# Editing a nanobody against a bacterial plasmid stabilization protein

The surface this nanobody covers is mostly helical, with a small contribution from a strand. It belongs to a bacterial plasmid stabilization protein, and it mixes oily side chains with polar and charged ones.

Target sequence: MNSAKFDPEAQAEFLSAVMYYEKCQEGLGRRFRLLVESAVQKIVESPFIYRTLKAPFRRYLLPKFPYSIIYSIEPDHIRIIAVAHNKRKPGYWSNRFQNLQKSSDK

Starting nanobody: QVQLVESGGSLVQPGGSLRLSCAASGRTSSIRAMGWFRQAPGKEREFVAAILLSLGITNYADSAKGRFTLSRDNTKNTVYLQMNSLKPDDTAVYYCAADRDWLQRLEGGEGAYWGQGTQVTVSS

Predicted starting complex, target first:
Amino acid sequence: MNSAKFDPEAQAEFLSAVMYYEKCQEGLGRRFRLLVESAVQKIVESPFIYRTLKAPFRRYLLPKFPYSIIYSIEPDHIRIIAVAHNKRKPGYWSNRFQNLQKSSDK
Amino acid sequence: QVQLVESGGSLVQPGGSLRLSCAASGRTSSIRAMGWFRQAPGKEREFVAAILLSLGITNYADSAKGRFTLSRDNTKNTVYLQMNSLKPDDTAVYYCAADRDWLQRLEGGEGAYWGQGTQVTVSS
């Protein structure tokens, strides 16, 4: 397990959060980015030790920011499903997992 | 300490495609983002696309979404911009940029490295 891949919605959430914090205070978006980078590295290194939600979802709670990294463990990578603000509706991202199945199954 | 070499700029007809490349060399270990900006005559330099190297996250300007694709080859320190459905408004000098901290600074912060630029002309 040596890589992480962000869902398109998770990429948008990350970028929006970075922009939001940088507008709040110069340098704050950079701090958010660095903490997310560190969090993803820790998840890739030890993917099974962080809190399990409803399978297959796991949560890494970000320090100092009210965000969580929602991820799942895939056979060959870590899938980053959401960069979720802690005050959003719990599980709002859950149908992102199902969206990978929108083409015909075999 | 970092040199960026762009290539691929050309004259192309509307609706055509081009692929730009940017190769980074030198002390590249501190670079966290690479991307593309463009500048049309008489206009300010504007952001086109960037990738955050650590996370593989791409960001696109609204004018590029759906038509341009940024990709990279980490083993070569090279990024590519595939430009499809080109319009006359895409005519500009395209600059590769690399930065230690740049993701949300669309002007390419003071610590950014820049290439010399490659001309893209979309004309019938």
């Amino acid at each position: 397990m040596n890589s992480a891949k962000f869902d398109p919605e998770a990429q948008a959430e990350f970028l929006s959060a970075v922009m939001y914090y940088e507008k709040c205070q110069e340098g704050l978006g950079r701090r958010f980015r660095l903490l997310v980078e560190s969090a993803v590295q820790k998840i890739v290194e030890s993917p099974f030790i962080y809190r399990t939600l409803k399978a297959p979802f796991r949560r890494y709670l970000l320090p100092k920011f009210p965000y969580s990294i929602i991820y799942s463990i895939e056979p060959d990578h870590i899938r980053i499903i959401a960069v979720a603000h802690n005050k959003r509706k719990p599980g709002y991202w859950s149908n992102r997992f199902q969206n990978l199945q929108k083409s015909s199954d075999k | 300490q970092v040199q960026l070499v762009e290539s691929g700029g050309s004259l192309v007809q509307p609706g055509g495609s081009l692929r730009l490349s940017c190769a980074a060399s030198g002390r590249t270990s501190s670079i966290r983002a690479m991307g593309w900006f463009r500048q049309a005559p008489g206009k300010e330099r504007e952001f086109v696309a960037a990738i955050l190297l650590s996370l593989g996250i791409t960001n696109y300007a609204d004018s590029a979404k759906g038509r341009f694709t940024l990709s990279r080859d980490n083993t070569k320190n090279t990024v590519y911009l595939q430009m499809n459905s080109l319009k006359p408004d895409d005519t500009a000098v395209y600059y590769c940029a690399a930065d230690r901290d740049w993701l949300q600074r669309l002007e390419g912060g003071e610590g950014a490295y820049w290439g010399q630029g490659t001309q893209v002309t979309v004309s019938s």

Every structure and binding effect described here comes from prediction rather than measurement. Residues are numbered sequentially along each chain, without an antibody numbering scheme.

Of the nanobody's three binding loops, CDR2 starts out against the target's F6, Q11, F14, L15, R33, E37 and V40. CDR1 lies near target R33 and E37, while CDR3 reaches M19, R30 and R33. Each round edits the working design, meaning the best nanobody so far, and is compared with it.

## Round 1: L103R

L103 in CDR3 only grazes the target's L15. With arginine in its place, the design ranks far worse, and leucine stays. The variant cannot be placed reliably on the target, so its contacts are unknown. A positive charge may be unwelcome beside this oily surface.

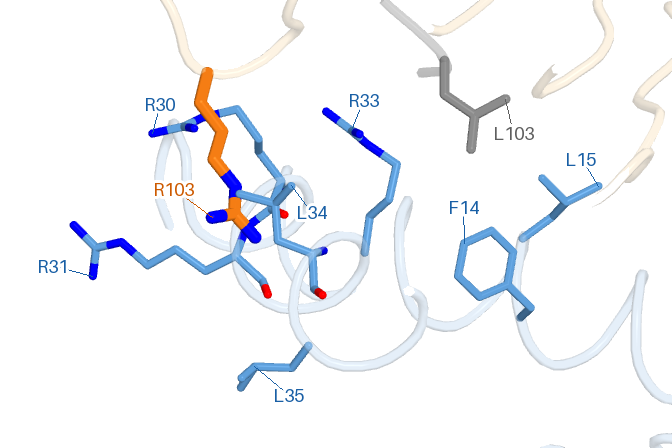
L103R overlaid on the earlier pose near target F14, L15, R30 and R33, with the old side chain gray, the new one orange and target residues blue. The close-ups each come from a single predicted structure, whose polar contacts are dashed; a bond that most other predictions lack is treated as absent in the text.

## Round 2: I57L

In CDR2, I57 nestles against target F6, Q11, F14 and L15. Changing it to leucine is predicted to weaken binding sharply, and the edit is dropped. No dependable binding geometry emerges. These side chains are equal in size but branch at different carbons, which suggests that shape matters here.

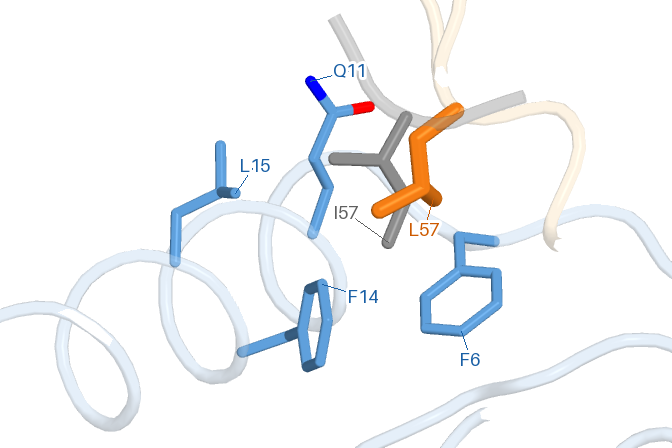
I57L beside target F6, Q11, F14 and L15.

## Round 3: I57V and W102I

The same I57 now shortens to valine, while W102, a CDR3 residue with no consistent target contact, becomes isoleucine. Computed binding goes down steeply, so neither edit is kept. The predicted complex is too uncertain to interpret, and the loss cannot be assigned to either edit alone.

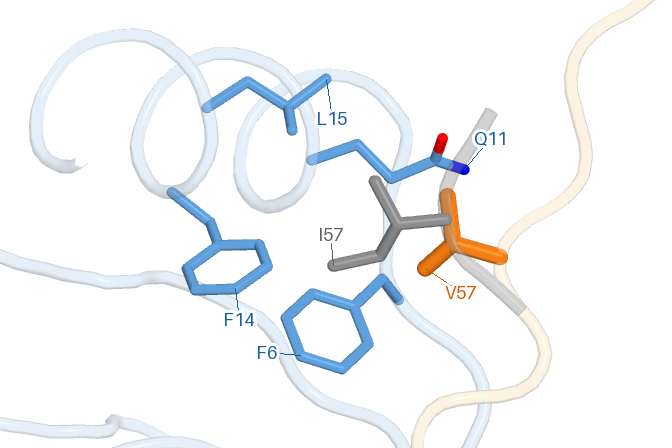
I57V with target F6, Q11, F14 and L15.

## Round 4: R105I and L106M

Two CDR3 neighbors change together: R105, which brushes target E22, and L106, which has no lasting contact. The pair ranks better and enters the working design.

Neither new side chain settles on the target. Instead, the nanobody's L103 gains contact with target V18 and E22, while its D101 stops resting against target R30. The benefit may come from a change in how the loop sits, though the two edits' contributions cannot be separated.

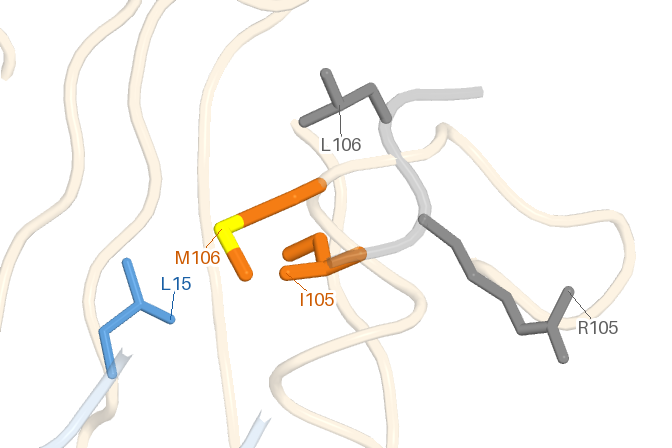
R105I and L106M near target L15, with the old binder overlaid on the new pose.

## Round 5: L52I and R100K

L52 in CDR2 lies against target F14 and R33, and R100 in CDR3 just reaches that same R33. Swapping them for isoleucine and lysine is expected to hurt a great deal, and both edits are discarded.

I52 keeps F14 but loses R33, K100 remains marginal, and the nanobody's W102 picks up target M19. Lost packing at position 52 is a plausible cause, but the lysine could also contribute.

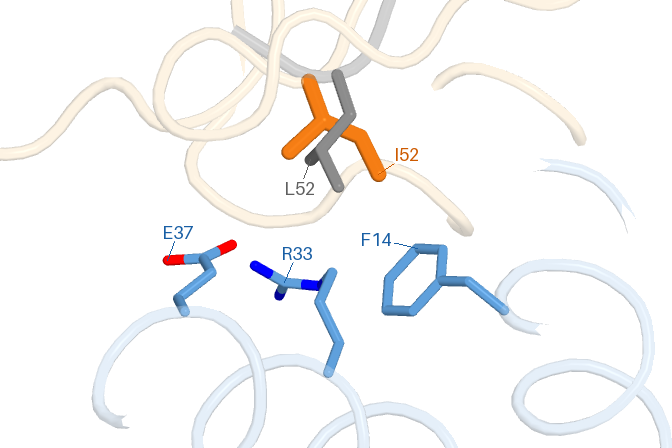
L52I among target F14, R33 and E37.

## Round 6: W102L

In the current working design, W102 leans on target L15 and R33. With leucine there, the nanobody is predicted to bind more tightly, and the edit carries forward.

L102 makes only glancing contact with L15, so added packing does not explain the gain. Perhaps the bulky tryptophan ring is awkward to accommodate in this version of the loop.

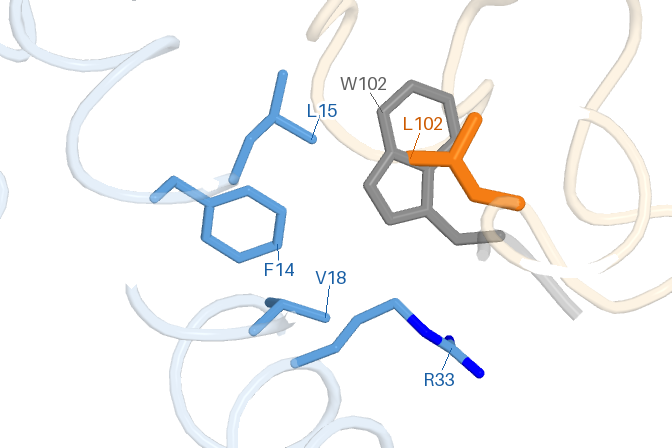
W102L alongside target F14, L15, V18 and R33.

## Round 7: I57V

Valine is now tried alone at I57, the residue touching target F6, Q11, F14 and L15. The ranking is essentially unchanged, and isoleucine stays.

V57 keeps all the same partners. Like isoleucine, valine branches at the carbon next to the backbone, which may be why it fits. The loss in round 3 therefore seems to involve W102I, the combination or the earlier CDR3 sequence.

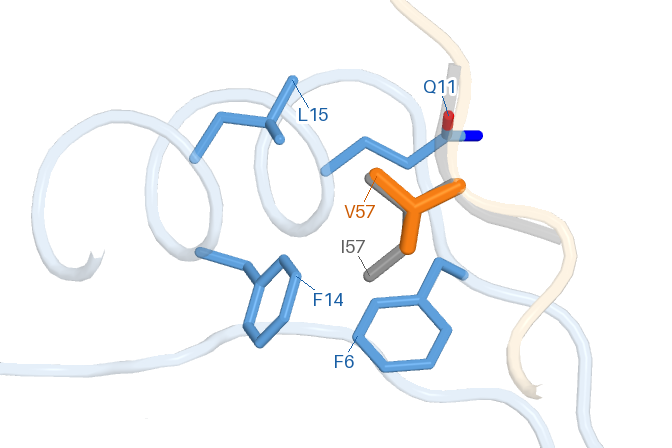
I57V facing target F6, Q11, F14 and L15.

## Round 8: L53Q

Although L53 belongs to CDR2, it makes no regular contact with the target. Glutamine here is predicted to weaken binding and is not adopted. It also stays clear of the target, so contacts offer no explanation. Leucine might help support the loop's shape.

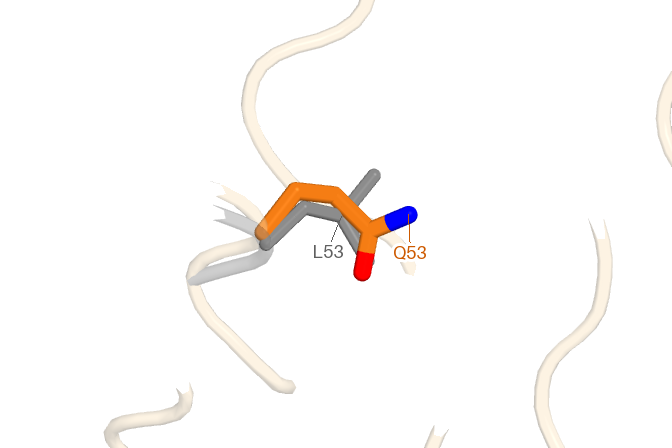
L53Q, with no target residue near enough to draw.

## Round 9: S54N and I57L

S54 in CDR2 sits against target E37 and hydrogen-bonds to it, and also makes a backbone hydrogen bond with target N2. It becomes asparagine, while I57, over target F6, Q11, F14 and L15, becomes leucine. This variant ranks far worse and is set aside.

There is no trustworthy complex to inspect. Since I57L alone is very costly in round 2, the result says little about asparagine.

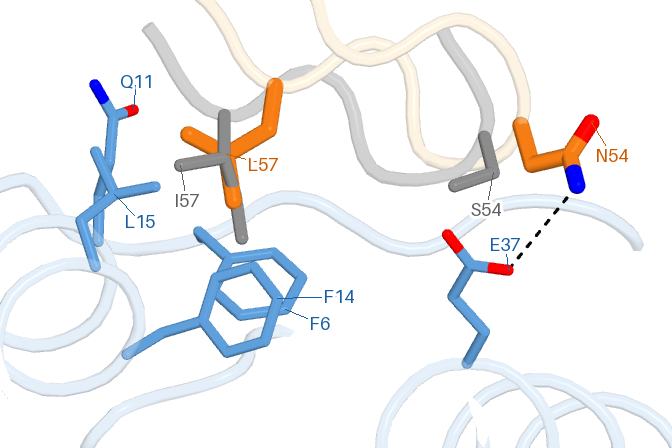
S54N and I57L with target F6, Q11, F14, L15 and E37.

## Round 10: L53K and T58I

Lysine replaces L53, which has no stable target partner. Isoleucine replaces T58, a CDR2 residue that hydrogen-bonds to target Q11 through both backbone and side chain. Together they send computed binding far down, leaving the working design as it is.

I58 retains only the backbone bond, K53 stays off the target, and the nanobody's M106 gains contact with target M19. Losing threonine's hydroxyl may matter, as may putting a charge where glutamine is already unfavorable.

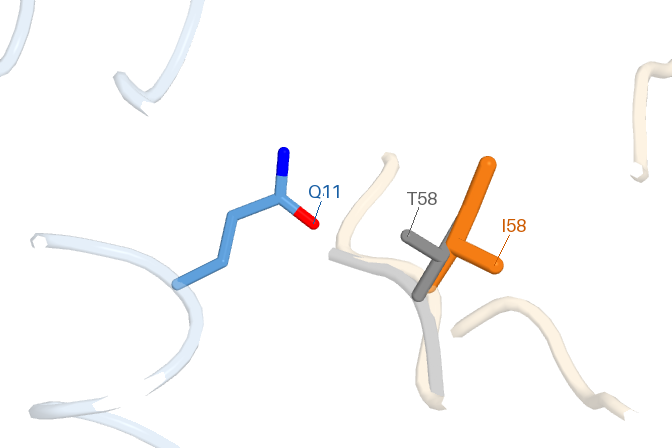
T58I next to target Q11.

## Round 11: S54T

S54, with its bonds to target E37 and N2, changes to threonine. Predicted binding holds about level, and serine is retained. T54 still touches and hydrogen-bonds to E37, but the backbone bond to N2 disappears. That suggests the shared hydroxyl is the useful feature and the N2 bond is dispensable.

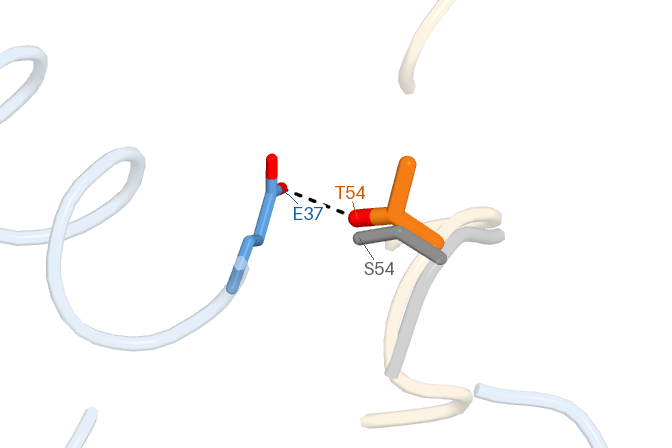
S54T beside target E37.

## Round 12: L102I

L102, which only skims target L15, becomes isoleucine. The edit is expected to help, and it joins the working design.

I102 rests more fully against L15, probably because its branching brings nonpolar surface into better reach. Isoleucine also occupies this position in the poorly ranked variant of round 3, so its value appears to depend on the surrounding sequence.

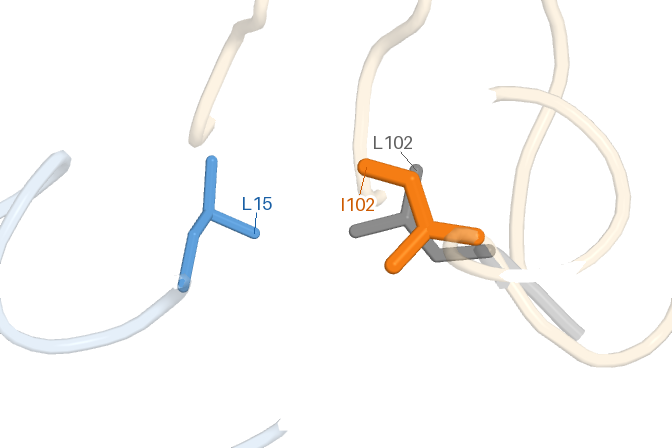
L102I next to target L15.

## Round 13: R32E and L55F

R32 in CDR1 sits near another positive charge, target R33, and becomes glutamate. L55 in CDR2, tucked against target F6, F14, E37 and V40, becomes phenylalanine. The result is predicted to bind much more weakly, and neither edit survives.

E32 forms salt bridges with target R30 and R33, yet F55 trades target F14 for A4. The nanobody's S54 also loses its packing against E37, and its R100 ends up near the like-charged target R30. The larger ring may disturb CDR2 more than the salt bridges can repay, although neither edit is tested alone.

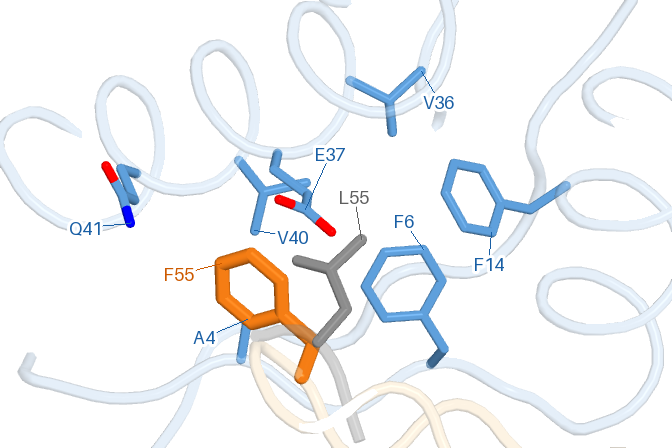
L55F among target A4, F6, F14, E37 and V40.

## Round 14: I57F

Phenylalanine brings an aromatic ring to the spot where I57 meets target F6, Q11, F14 and L15. The design ranks far worse, so isoleucine remains. The prediction gives no reliable arrangement of the two proteins. Despite the aromatic neighbors, the ring is probably the wrong size or shape for this space.

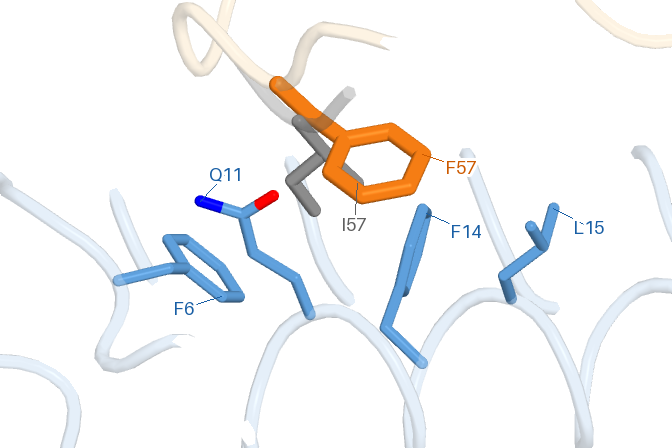
I57F with target F6, Q11, F14 and L15.

## Round 15: I57L

Leucine is tried alone again, now with the updated CDR3, in place of the I57 that contacts target F6, Q11, F14 and L15. Computed binding drops heavily, and the edit is rejected.

This time the contacts can be read: L57 keeps F6, Q11 and F14 but loses L15. Isoleucine and valine both reach L15, supporting the idea that this site favors a branch close to the backbone.

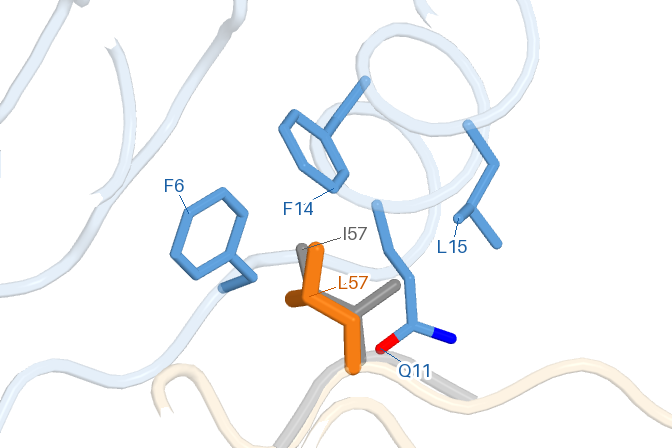
I57L amid target F6, Q11, F14 and L15.

## Round 16: R32A

Trimming the nanobody's R32 to alanine removes the positive charge beside target R33. The variant ranks about the same, and arginine stays. A32 makes only faint contact with R33. Any repulsion from the arginine seems to be small or offset by something else it provides.

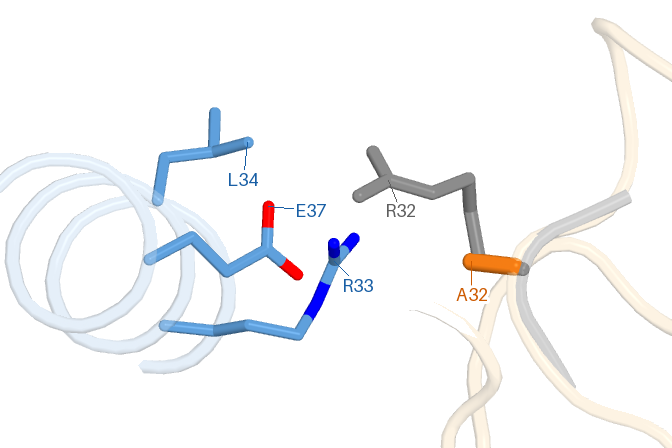
R32A near target R33, L34 and E37.

## The resulting design

The best design overall is the one from round 12, which carries W102I, R105I and L106M relative to the start. It ranks far better than the starting nanobody, and its interface is predicted with confidence.

Final nanobody: QVQLVESGGSLVQPGGSLRLSCAASGRTSSIRAMGWFRQAPGKEREFVAAILLSLGITNYADSAKGRFTLSRDNTKNTVYLQMNSLKPDDTAVYYCAADRDILQIMEGGEGAYWGQGTQVTVSS

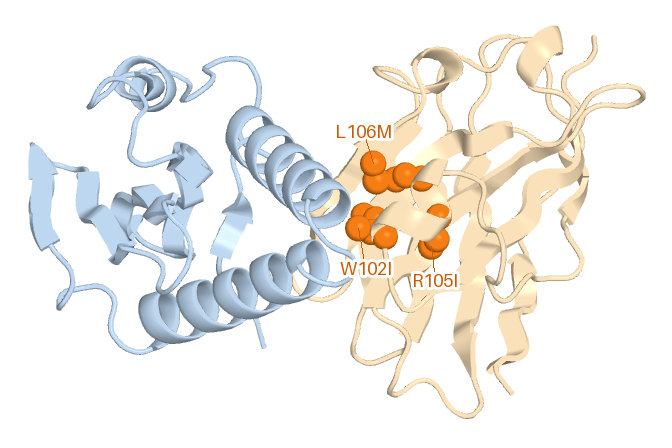
The whole final complex, with the target pale blue, the binder pale orange and side chains that differ from the start as orange spheres.

## What this target wants from a binder

The predictions favor a closely fitted, nonpolar CDR2 over target F6, F14, L15 and V40. The clearest preference is at binder position 57, where isoleucine or valine fits and leucine or phenylalanine is very costly. Leucines at 52 and 55 are worth preserving against target F14, though that evidence comes from paired edits. Leucine is also favored at 53, despite lacking a steady contact.

Around this core, the modelled interface uses small hydroxyl side chains: serine or threonine at binder position 54 for target E37, and probably threonine at 58 for target Q11.

In CDR3, the predictions favor isoleucine at 102 against target L15, in the presence of the I105 and M106 pair, which seems to act indirectly. Binder L103 covers target V18, M19 and E22, and arginine there is best avoided. Adjusting the charge at binder position 32 brings no predicted gain in the variants tried. Overall, computed binding is best when CDR2 keeps its shape and hydrogen bonds while CDR3 supplies medium-sized nonpolar side chains.